The target, a CheY-subfamily two-component response regulator from Cyanophyceae: MSHKQILIVDDDDTVRATVEFSLEVTTNWKILTACSGKEGLSLAQSKSPDLIILDVMMPVLDGIEVLQQLRTNISTQKIPVIFLTAKTLTQEQQKLKNLGVQGIISKPFDAINLEKQICLLLDW

The starting antibody Fv: VH: QVQLVQSGAEVKKPGASVKVSCKAFGYNIDLFSIHWVRQAPGQGLEWVGWIFPLLDKANYAQKFQGRVTMTRDTSISTAYMELSRLRSDDTAVYYCARHSSDVIGFAIWGQGTMVTVSS VL: DIQMTQSPSSVSASVGDRVTIACRASESIGSSLNWYQQRPGKAPQLLIYAASKLHSGVPSRFSGSGSGTDFTLTINSLQPEDFATYYCQQDETYPLTFGGGTKLEIK

Backbone model:
């Protein structure tokens, strides 16, 4: 099992804590947290995580805008992204998938199986 | 070339509504939130709110809650701002604006739409 | 809401002068501060983002500095095209808020 560094970007304190706890009890991965899109971009650049779990709906800088900035910066452009989003229509999910992310995880998510979902989406 | 093109000037009476359009060219409108900013004659800039077009979800400055509705039609790459129960102090130029792909700031603006509210 | 206070409200200057414009936030916004130039009858144009970063195509005579609550826009060696109104704007949190503007007039 390889060491991984995961960055979670979500403005909801409870969501960040739940992701962090779930992955800490099921993996040896290092979990970084960001409470905003701006903080997320900064950490992605400075820490070069192996995966970014990215909330879509955030104030000031939303998850789609974050994804675009990640893709325009050569140091972050190849980092895989999984969107974390509230329940959406099938058509909206297809639009999100077409943005070049590795997957979508709906909120509320299954904290017990989060590691398994991530590994399935990334082929880890 | 990325561009935002707005609808033409409007003259309205107090109590009416206005719907301003903002058509996006050169990019997929789902990729960027559209913000609305207004400027009364001789005055500064005031943020009205924003829409997230992919999910059709909007957020408004408290001053405009209950009077403004922001929508979009992605099939024609257009965002809208509708302001109801117009008053004379709603007379302003209304702008749509967005970030660029690498700048957190309004790098791209529409040309503005003058809305005049007079009896 | 974060209130943005600009000073001065207007300034008269000559071509070639150095001008500074101040912007103060009512609470810390880190470096989440943008500067816009607006010529009469035109939409605002982004000059500076993230307090100090020059937007593409903006002349190097423009510079921004500051962090936290106190910010400055500096224009070195004014040119005729620089006579306009300048606005600061915070993007740390919603609602987005602008300073009251500084009108730069030819002396």
């Amino acid at each position: 099992m390889s060491h991984k560094q995961i960055l979670i970007v979500d403005d909801d304190d409870t969501v960040r804590a739940t992701v962090e706890f779930s992955l800490e009890v099921t993996t040896n991965w290092k979990i970084l947290t960001a409470c905003s899109g701006k903080e997320g971009l900064s950490l992605a650049q400075s820490k070069s995580p192996d995966l970014i779990i990215l909330d879509v709906m955030m104030p000031v800088l939303d998850g789609i805008e974050v994804l675009q900035q990640l893709r325009t910066n050569i140091s972050t452009q190849k980092i895989p992204v999984i969107f974390l989003t509230a329940k959406t229509l099938t058509q909206e999910q297809q639009k999100l998938k077409n943005l070049g992310v590795q997957g979508i995880i709906s909120k509320p998510f299954d904290a017990i199986n989060l590691e398994k979902q991530i590994c399935l989406l990334l082929d880890w | 070339q990325v561009q935002l093109v707005q609808s033409g000037a409007e003259v309205k009476k107090p109590g009416a509504s206005v719907k301003v359009s903002c058509k996006a060219f050169g990019y997929n409108i789902d990729l960027f939130s559209i913000h609305w900013v207004r400027q009364a004659p001789g005055q500064g800039l005031e943020w009205v709110g924003w829409i997230f077009p992919l999910l059709d979800k909007a957020n408004y400055a408290q001053k405009f809650q209950g009077r403004v509705t922001m929508t979009r039609d992605t099939s024609i790459s257009t965002a809208y701002m509708e302001l109801s129960r117009l008053r004379s102090d709603d007379t302003a130029v209304y702008y749509c604006a967005r970030h660029s792909s690498d700048v957190i700031g309004f790098a791209i603006w529409g040309q503005g739409t003058m809305v005049t509210v007079s009896s | 809401d974060i209130q943005m206070t600009q000073s001065p409200s207007s300034v008269s200057a000559s071509v070639g002068d150095r001008v500074t414009i101040a912007c103060r936030a009512s609470e810390s916004i880190g470096s989440s501060l943008n500067w816009y130039q607006q010529r009469p009858g035109k939409a605002p144009q982004l000059l500076i983002y993230a307090a100090s970063k020059l937007h593409s195509g903006v002349p190097s005579r423009f510079s921004g500095s500051g962090s936290g609550t106190d910010f400055t826009l500096t224009i070195n060696s004014l040119q005729p095209e620089d006579f306009a109104t300048y606005y600061c704007q915070q993007d740390e949190t919603y609602p987005l808020t602008f300073g009251g503007g500084t009108k730069l007039e030819i002396k």

Binder residues are marked HC (heavy chain) or LC (light chain), and unmarked residues belong to the target. Numbering runs sequentially along each chain and follows no antibody scheme. Every structure and every change in binding here is computed by a predictive model, and none is measured.

The site combines a loop, V56 to D62, with nearby helices. In the starting design, CDR-H2 covers V56, M57 and I64 and reaches E92, K95 and L96. CDR-H1 meets D62, Q68 and K95, while CDR-H3 touches K38, L61 and E65. The light chain holds K38, P59 and V60. Each round modifies the parent, meaning the best design so far.

## Round 1: HC F52N

HC F52, in CDR-H2, rests its ring against V56, M57, D62 and I64. From what the model says, replacing it with asparagine likely diminishes binding greatly, so the parent stays. The variant cannot be placed reliably on the target, which leaves its contacts unknown. In this parent, a small amide may be unable to make up for the lost ring.

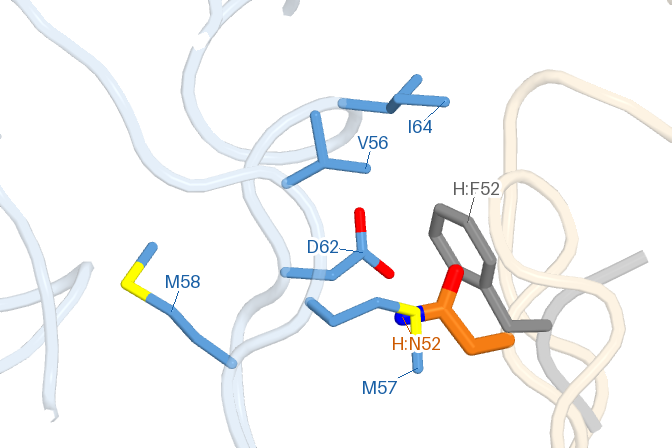
HC F52N laid onto the parent's pose, with the old side chain gray, the new one orange and target residues V56, M57, M58, D62 and I64 blue. Throughout, dashed lines are the polar contacts of just the one model drawn; a bond that most other predictions lack is treated as absent in the text.

## Round 2: HC L54Y

HC L54, also in CDR-H2, sits among the helix residues I64, E92, K95 and L96. With tyrosine in its place, the target is predicted to be engaged far worse than by the parent, and leucine stays. No dependable pose emerges. A plausible reading is that this patch suits a compact aliphatic group better than a long ring with a polar tip.

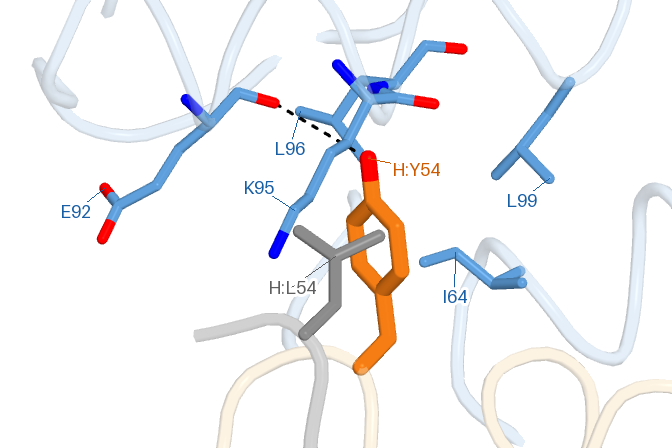
HC L54Y beside target residues I64, E92, K95, L96 and L99.

## Round 3: HC D30E

HC D30, in CDR-H1, lies against K95 and forms a salt bridge with it. Our model estimates that glutamate here sharply diminishes binding, and the replacement is dropped. The modelled complex is too uncertain to show whether the bridge survives. Glutamate keeps the charge and adds one methylene, so reach or local loop shape may matter as well as charge.

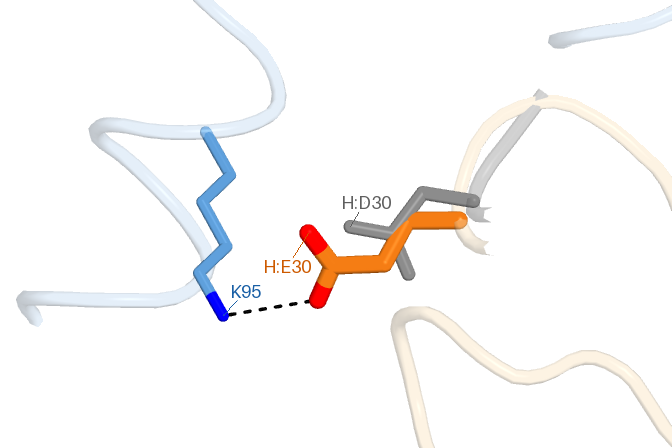
HC D30E beside target residue K95.

## Round 4: HC S100W

HC S100, in CDR-H3, has no consistent contact with the target. From what the model says, tryptophan here likely weakens binding a great deal, so serine remains. There is no trustworthy pose and no lost contact to explain this. The bulky indole might disturb the loop that carries HC H99 and HC I104, both of which touch the target.

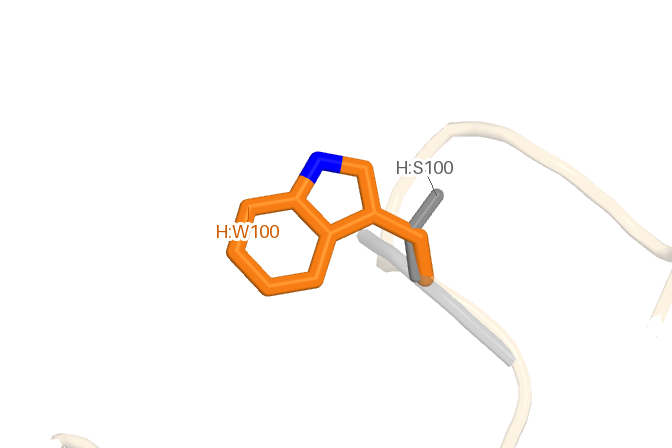
HC S100W laid onto the parent's pose, with no target residue near enough to draw.

## Round 5: HC F52Y and HC K57R

Both replacements are in CDR-H2, where HC F52 touches V56, M57, D62 and I64, and HC K57 leans on M57. With the pair in place, predicted engagement is far worse than the parent's, and neither is kept. The model settles on no clear arrangement. Both side chains grow a little and might crowd M57, but their effects cannot be separated.

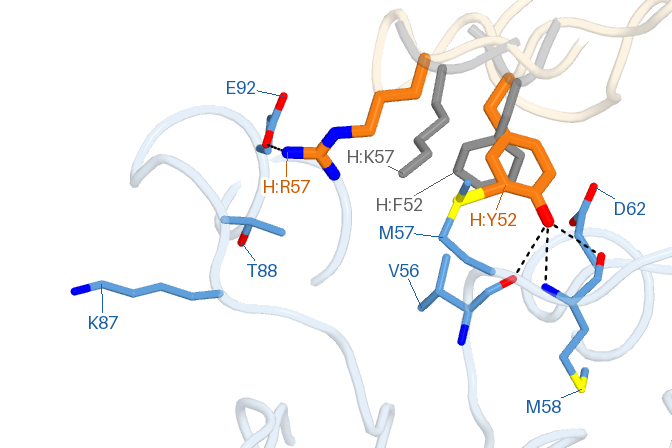
HC F52Y and HC K57R with target residues V56, M57, M58, D62, K87, T88 and E92.

## Round 6: HC S101D and LC D91W

HC S101, in CDR-H3, only grazes Q68, Q69 and T72. LC D91, in CDR-L3, holds K38 through a salt bridge and a backbone hydrogen bond. Our model estimates that the two replacements greatly diminish binding, so the parent is unchanged. The new contacts cannot be read with confidence. Tryptophan has no charge to offer K38, which is one possible cause, though the added acid in CDR-H3 could also contribute.

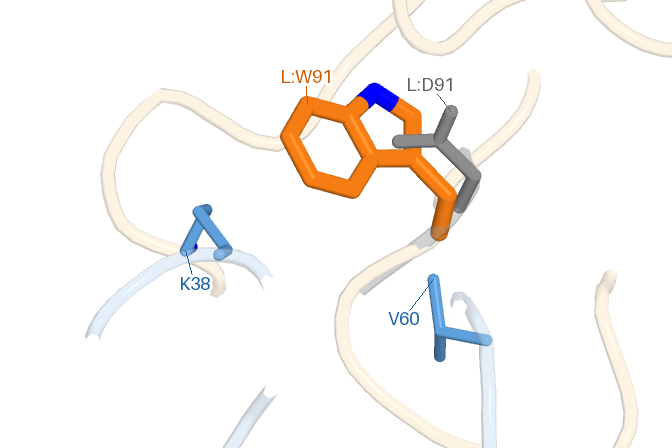
LC D91W beside target residues K38 and V60.

## Round 7: LC D91Y

Here LC D91, the charged partner of K38, is replaced alone. From what the model says, tyrosine likely reduces binding severely, and aspartate stays. Again the pose is uncertain. Tyrosine can form hydrogen bonds, but it is neutral and much larger, so either the lost salt bridge or the added bulk could be responsible.

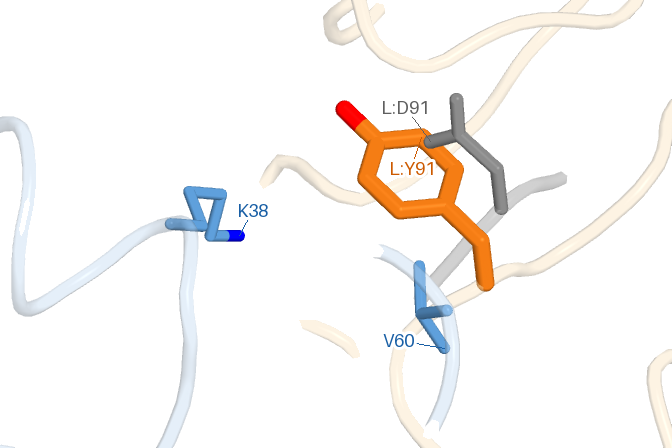
LC D91Y beside target residues K38 and V60.

## Round 8: LC D91E

This replacement lengthens LC D91 while retaining the negative charge that pairs with K38. With glutamate in place, the target is expected to be engaged far worse than by the parent, which therefore stands. No reliable complex is available to inspect. All three substitutes tried here are larger than aspartate, suggesting that the position needs a short side chain and that charge alone is insufficient.

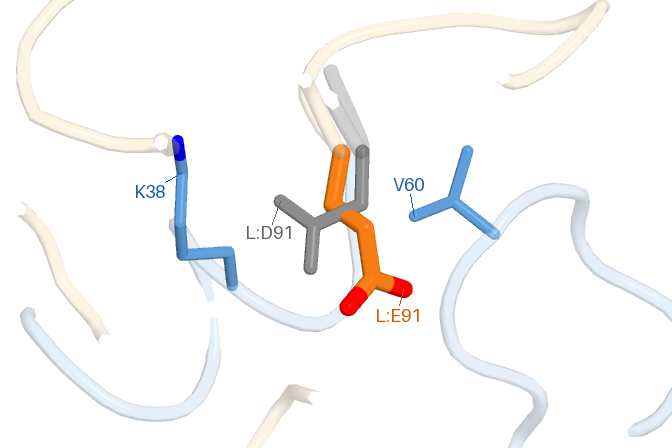
LC D91E beside target residues K38 and V60.

## Round 9: HC F52N and LC Y94L

HC F52 contacts V56, M57, D62 and I64. LC Y94, in CDR-L3, lies over P59 and V60 and hydrogen bonds to the V60 backbone. Our model estimates that replacing both greatly boosts binding, and this variant becomes the parent.

HC N52 still touches M57 and now hydrogen bonds to D62, while LC L94 keeps the P59 and V60 contacts without the hydrogen bond. Nearby, HC W50 gains contact with D62 and HC L55 with V56. A backbone hydrogen bond forms between HC S101 and Q69, and one between HC L31 and Q68 disappears.

The only difference from round 1 is LC Y94L, so leucine matters greatly when HC N52 is present. It is not tested alone, so the asparagine's share is unknown. Perhaps the smaller leucine lets the target loop settle where the amide can reach D62. A replacement that fares poorly alone can still belong to a favorable pair.

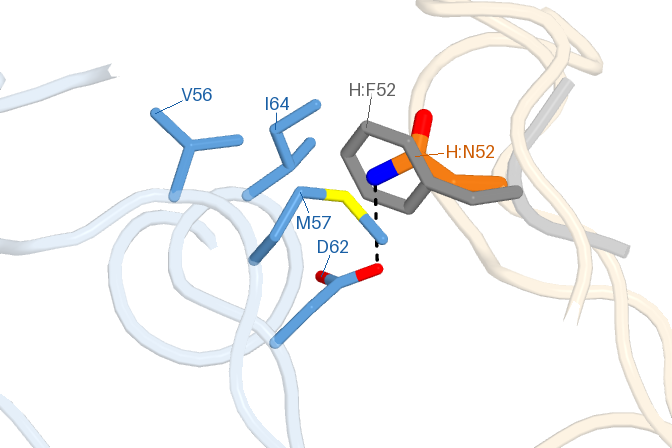
HC F52N beside target residues V56, M57, D62 and I64.

## Round 10: HC H99F

HC H99, in CDR-H3, hydrogen bonds to E65. From what the model says, phenylalanine here likely enhances binding, and it is carried forward. The new ring rests on L61. E65 loses a contact with HC F32 but gains a backbone hydrogen bond with HC S33. Covering a hydrophobic leucine while E65 finds another polar partner probably makes the trade worthwhile.

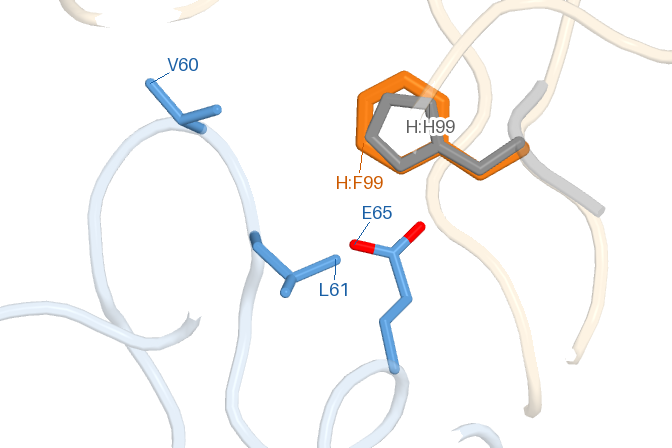
HC H99F beside target residues V60, L61 and E65.

## Round 11: HC P53I

HC P53 lies in CDR-H2 between HC N52 and HC L54 and makes no lasting target contact. With isoleucine in place, the target is predicted to be engaged better than by the parent, so the replacement is kept. HC I53 has no steady contact either, and the contacts do not explain the gain. Removing proline's backbone constraint may help its neighbors sit more comfortably.

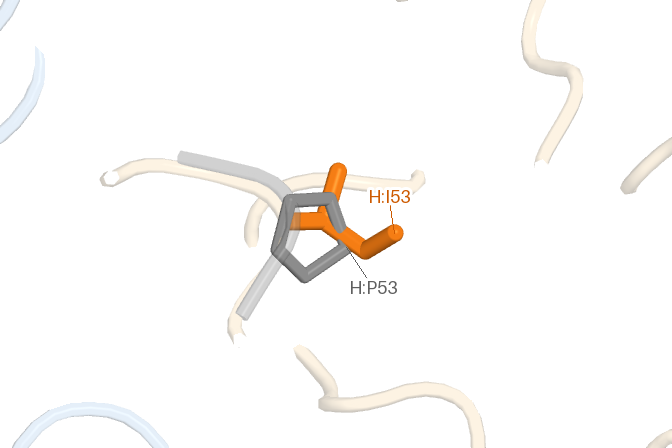
HC P53I, with no target residue near enough to draw.

## Round 12: HC D102T

HC D102, in CDR-H3, just brushes Q69 and T72. Our model estimates that threonine leaves binding about the same, and the parent retains aspartate. HC T102 skims the same two residues. Both are neutral and only lightly contacted, which may be why removing the charge matters so little.

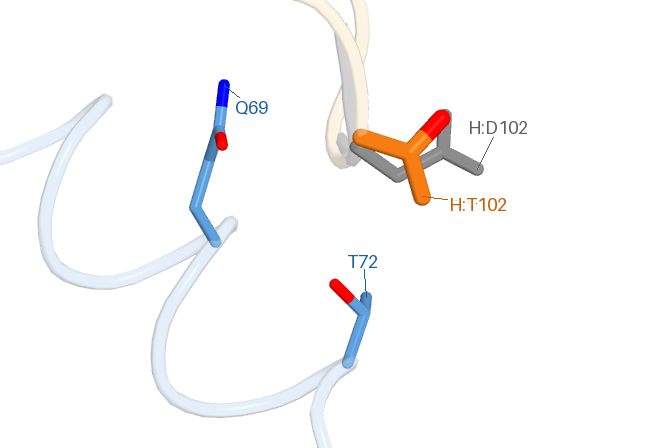
HC D102T beside target residues Q69 and T72.

## Round 13: HC N52R and HC I53P

HC N52 touches M57 and hydrogen bonds to D62, while HC I53 has no regular partner on the target. From what the model says, arginine together with the restored proline likely diminishes binding, and neither is adopted.

HC R52 keeps the M57 contact, forms a salt bridge with D62 and hydrogen bonds to the M58 backbone. HC P53 now touches D62, I64 and E65. However, HC S33 trades its hydrogen bond to D62 for one to E65, and HC D30 loses both its packing and its salt bridge with K95. Local gains may thus be paid for elsewhere. Undoing round 11 could also account for the decline, so arginine cannot be singled out.

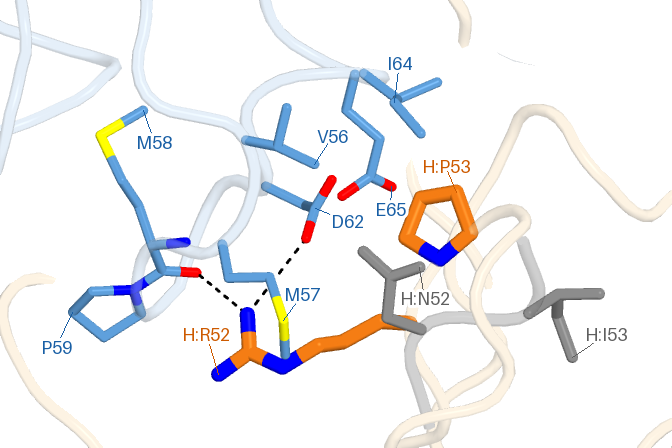
HC N52R and HC I53P with target residues V56, M57, M58, P59, D62, I64 and E65.

## Round 14: LC S32N

LC S32, in CDR-L1, hydrogen bonds to K38. With asparagine in place, the model has the target engaged about as well as by the parent, so serine stays. LC N32 preserves the bond and adds some packing against K38. Either small polar side chain can offer the lysine an oxygen, which seems to be what counts here.

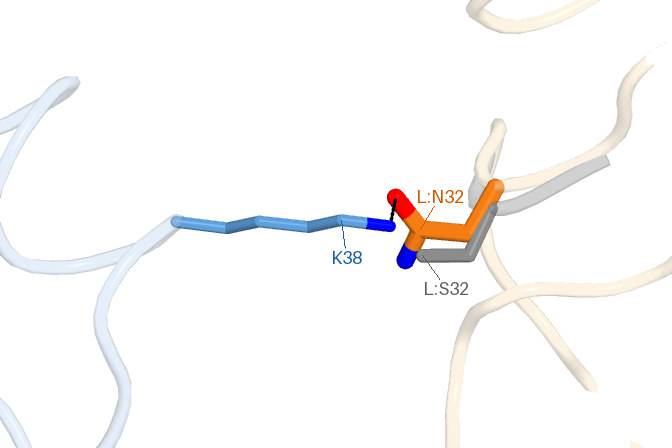
LC S32N beside target residue K38.

## Round 15: HC W50N and HC L54E

In CDR-H2, HC W50 now covers M58, P59 and D62, and HC L54 contacts I64, E92, K95 and L96. Our model estimates that these replacements diminish binding steeply, and both are discarded.

HC N50 makes no stable target contact, and HC E54 keeps only I64 and K95. Packing also disappears between HC D30 and K95, HC N52 and M57, and HC L55 and E92, although HC S101 gains a backbone hydrogen bond to Q69. The likely cost is lost hydrophobic surface, perhaps compounded by an acid near E92. Either replacement could dominate.

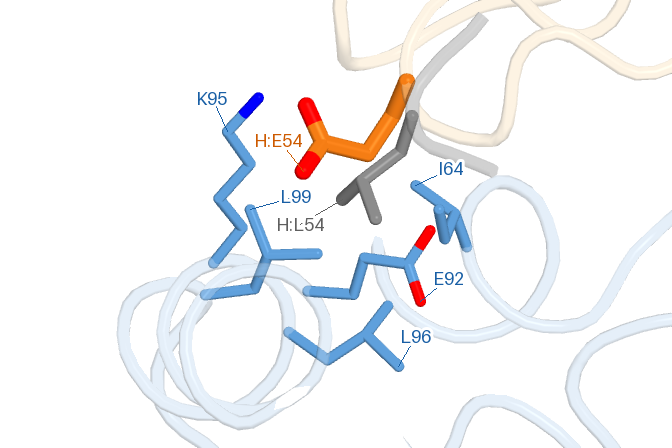
HC L54E beside target residues I64, E92, K95, L96 and L99.

## Round 16: HC L55W and LC L94W

HC L55, in CDR-H2, sits against V56, M57 and E92, and LC L94 against P59 and V60. From what the model says, tryptophan at both positions likely lowers binding by a wide margin, so the leucines remain.

Both rings keep their predecessors' partners, and HC W55 also reaches T85 and L96. Meanwhile HC W50 gains M57 but loses P59 and D62, and HC L54 loses E92. The added bulk appears to displace neighboring contacts, though the pair does not reveal which ring is responsible.

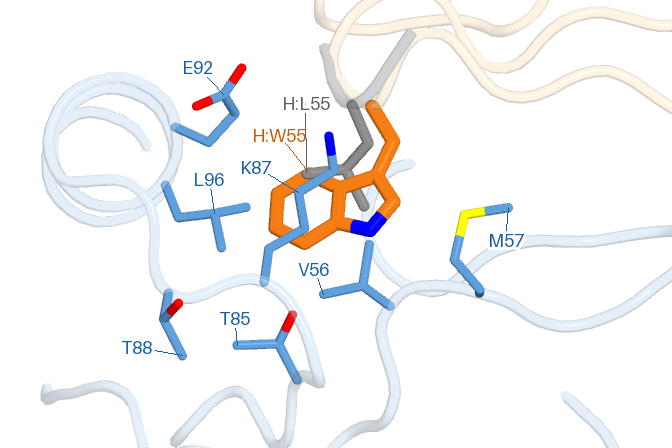
HC L55W beside target residues V56, M57, T85, K87, T88, E92 and L96.

## Round 17: HC L54Y

The replacement from round 2 now meets the current parent, where HC L54 still touches I64, E92, K95 and L96. With tyrosine in place, the target is predicted to be engaged worse than by the parent, and leucine is retained.

HC Y54 lies against I64, K95 and L96 and hydrogen bonds to the E92 backbone. HC S101 gains a backbone hydrogen bond to Q69, and framework residue HC R72 is no longer close to the like-charged K95. Against these apparent benefits, HC D30 stops packing against K95 and HC L55 against E92. Tyrosine falls short in both parents, which suggests that its shape fits this patch less well.

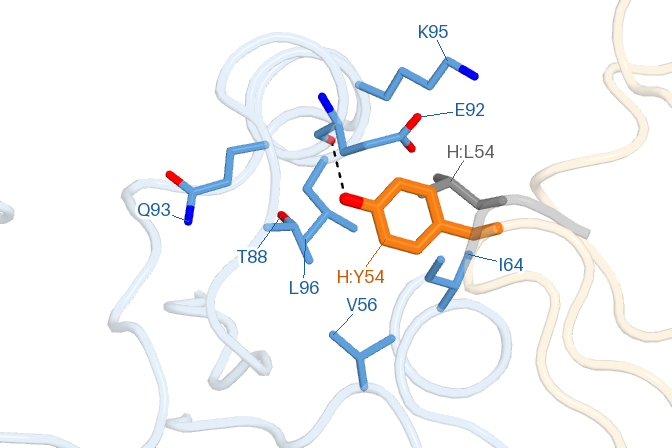
HC L54Y beside target residues V56, I64, T88, E92, Q93, K95 and L96.

## The resulting design

The best design overall is the one from round 11: VH: QVQLVQSGAEVKKPGASVKVSCKAFGYNIDLFSIHWVRQAPGQGLEWVGWINILLDKANYAQKFQGRVTMTRDTSISTAYMELSRLRSDDTAVYYCARFSSDVIGFAIWGQGTMVTVSS VL: DIQMTQSPSSVSASVGDRVTIACRASESIGSSLNWYQQRPGKAPQLLIYAASKLHSGVPSRFSGSGSGTDFTLTINSLQPEDFATYYCQQDETLPLTFGGGTKLEIK

It carries HC F52N, HC P53I, HC H99F and LC Y94L. It is predicted to bind far better than the starting Fv, and its interface is modelled with confidence.

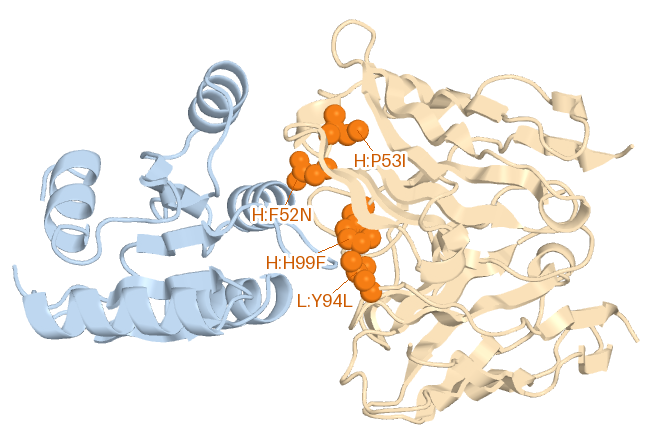
The whole final complex, with the target pale blue, the binder pale orange and the side chains that differ from the start as orange spheres.

## What this target wants from a binder

The predictions favor hydrophobic cover along the target loop: HC L55 on V56 and M57, HC W50 on M58 and P59, LC L94 on P59 and V60, and HC F99 and HC I104 on L61. Beside it, the patch around I64 and L96 prefers leucine at HC 54. Isoleucine is favored over proline at HC 53, apparently through an indirect effect.

Short polar side chains serve the target's charges. HC D30 pairs with K95 and LC D91 with K38, and in the starting design neither tolerates even glutamate. LC 32 can offer K38 either serine or asparagine. HC S33 and HC N52 hydrogen bond to D62, with that asparagine favored only in the company of LC L94. At the rim, HC 102 accepts aspartate or threonine.

The predictions argue against larger residues at LC 91, tyrosine at HC 54 and tryptophan at HC 100. They also disfavor making HC 50 and HC 54 polar together, or placing tryptophan at both HC 55 and LC 94. Extra contacts from a bigger side chain repeatedly come with losses among its neighbors, so judge each replacement by the whole interface and in the parent that will carry it.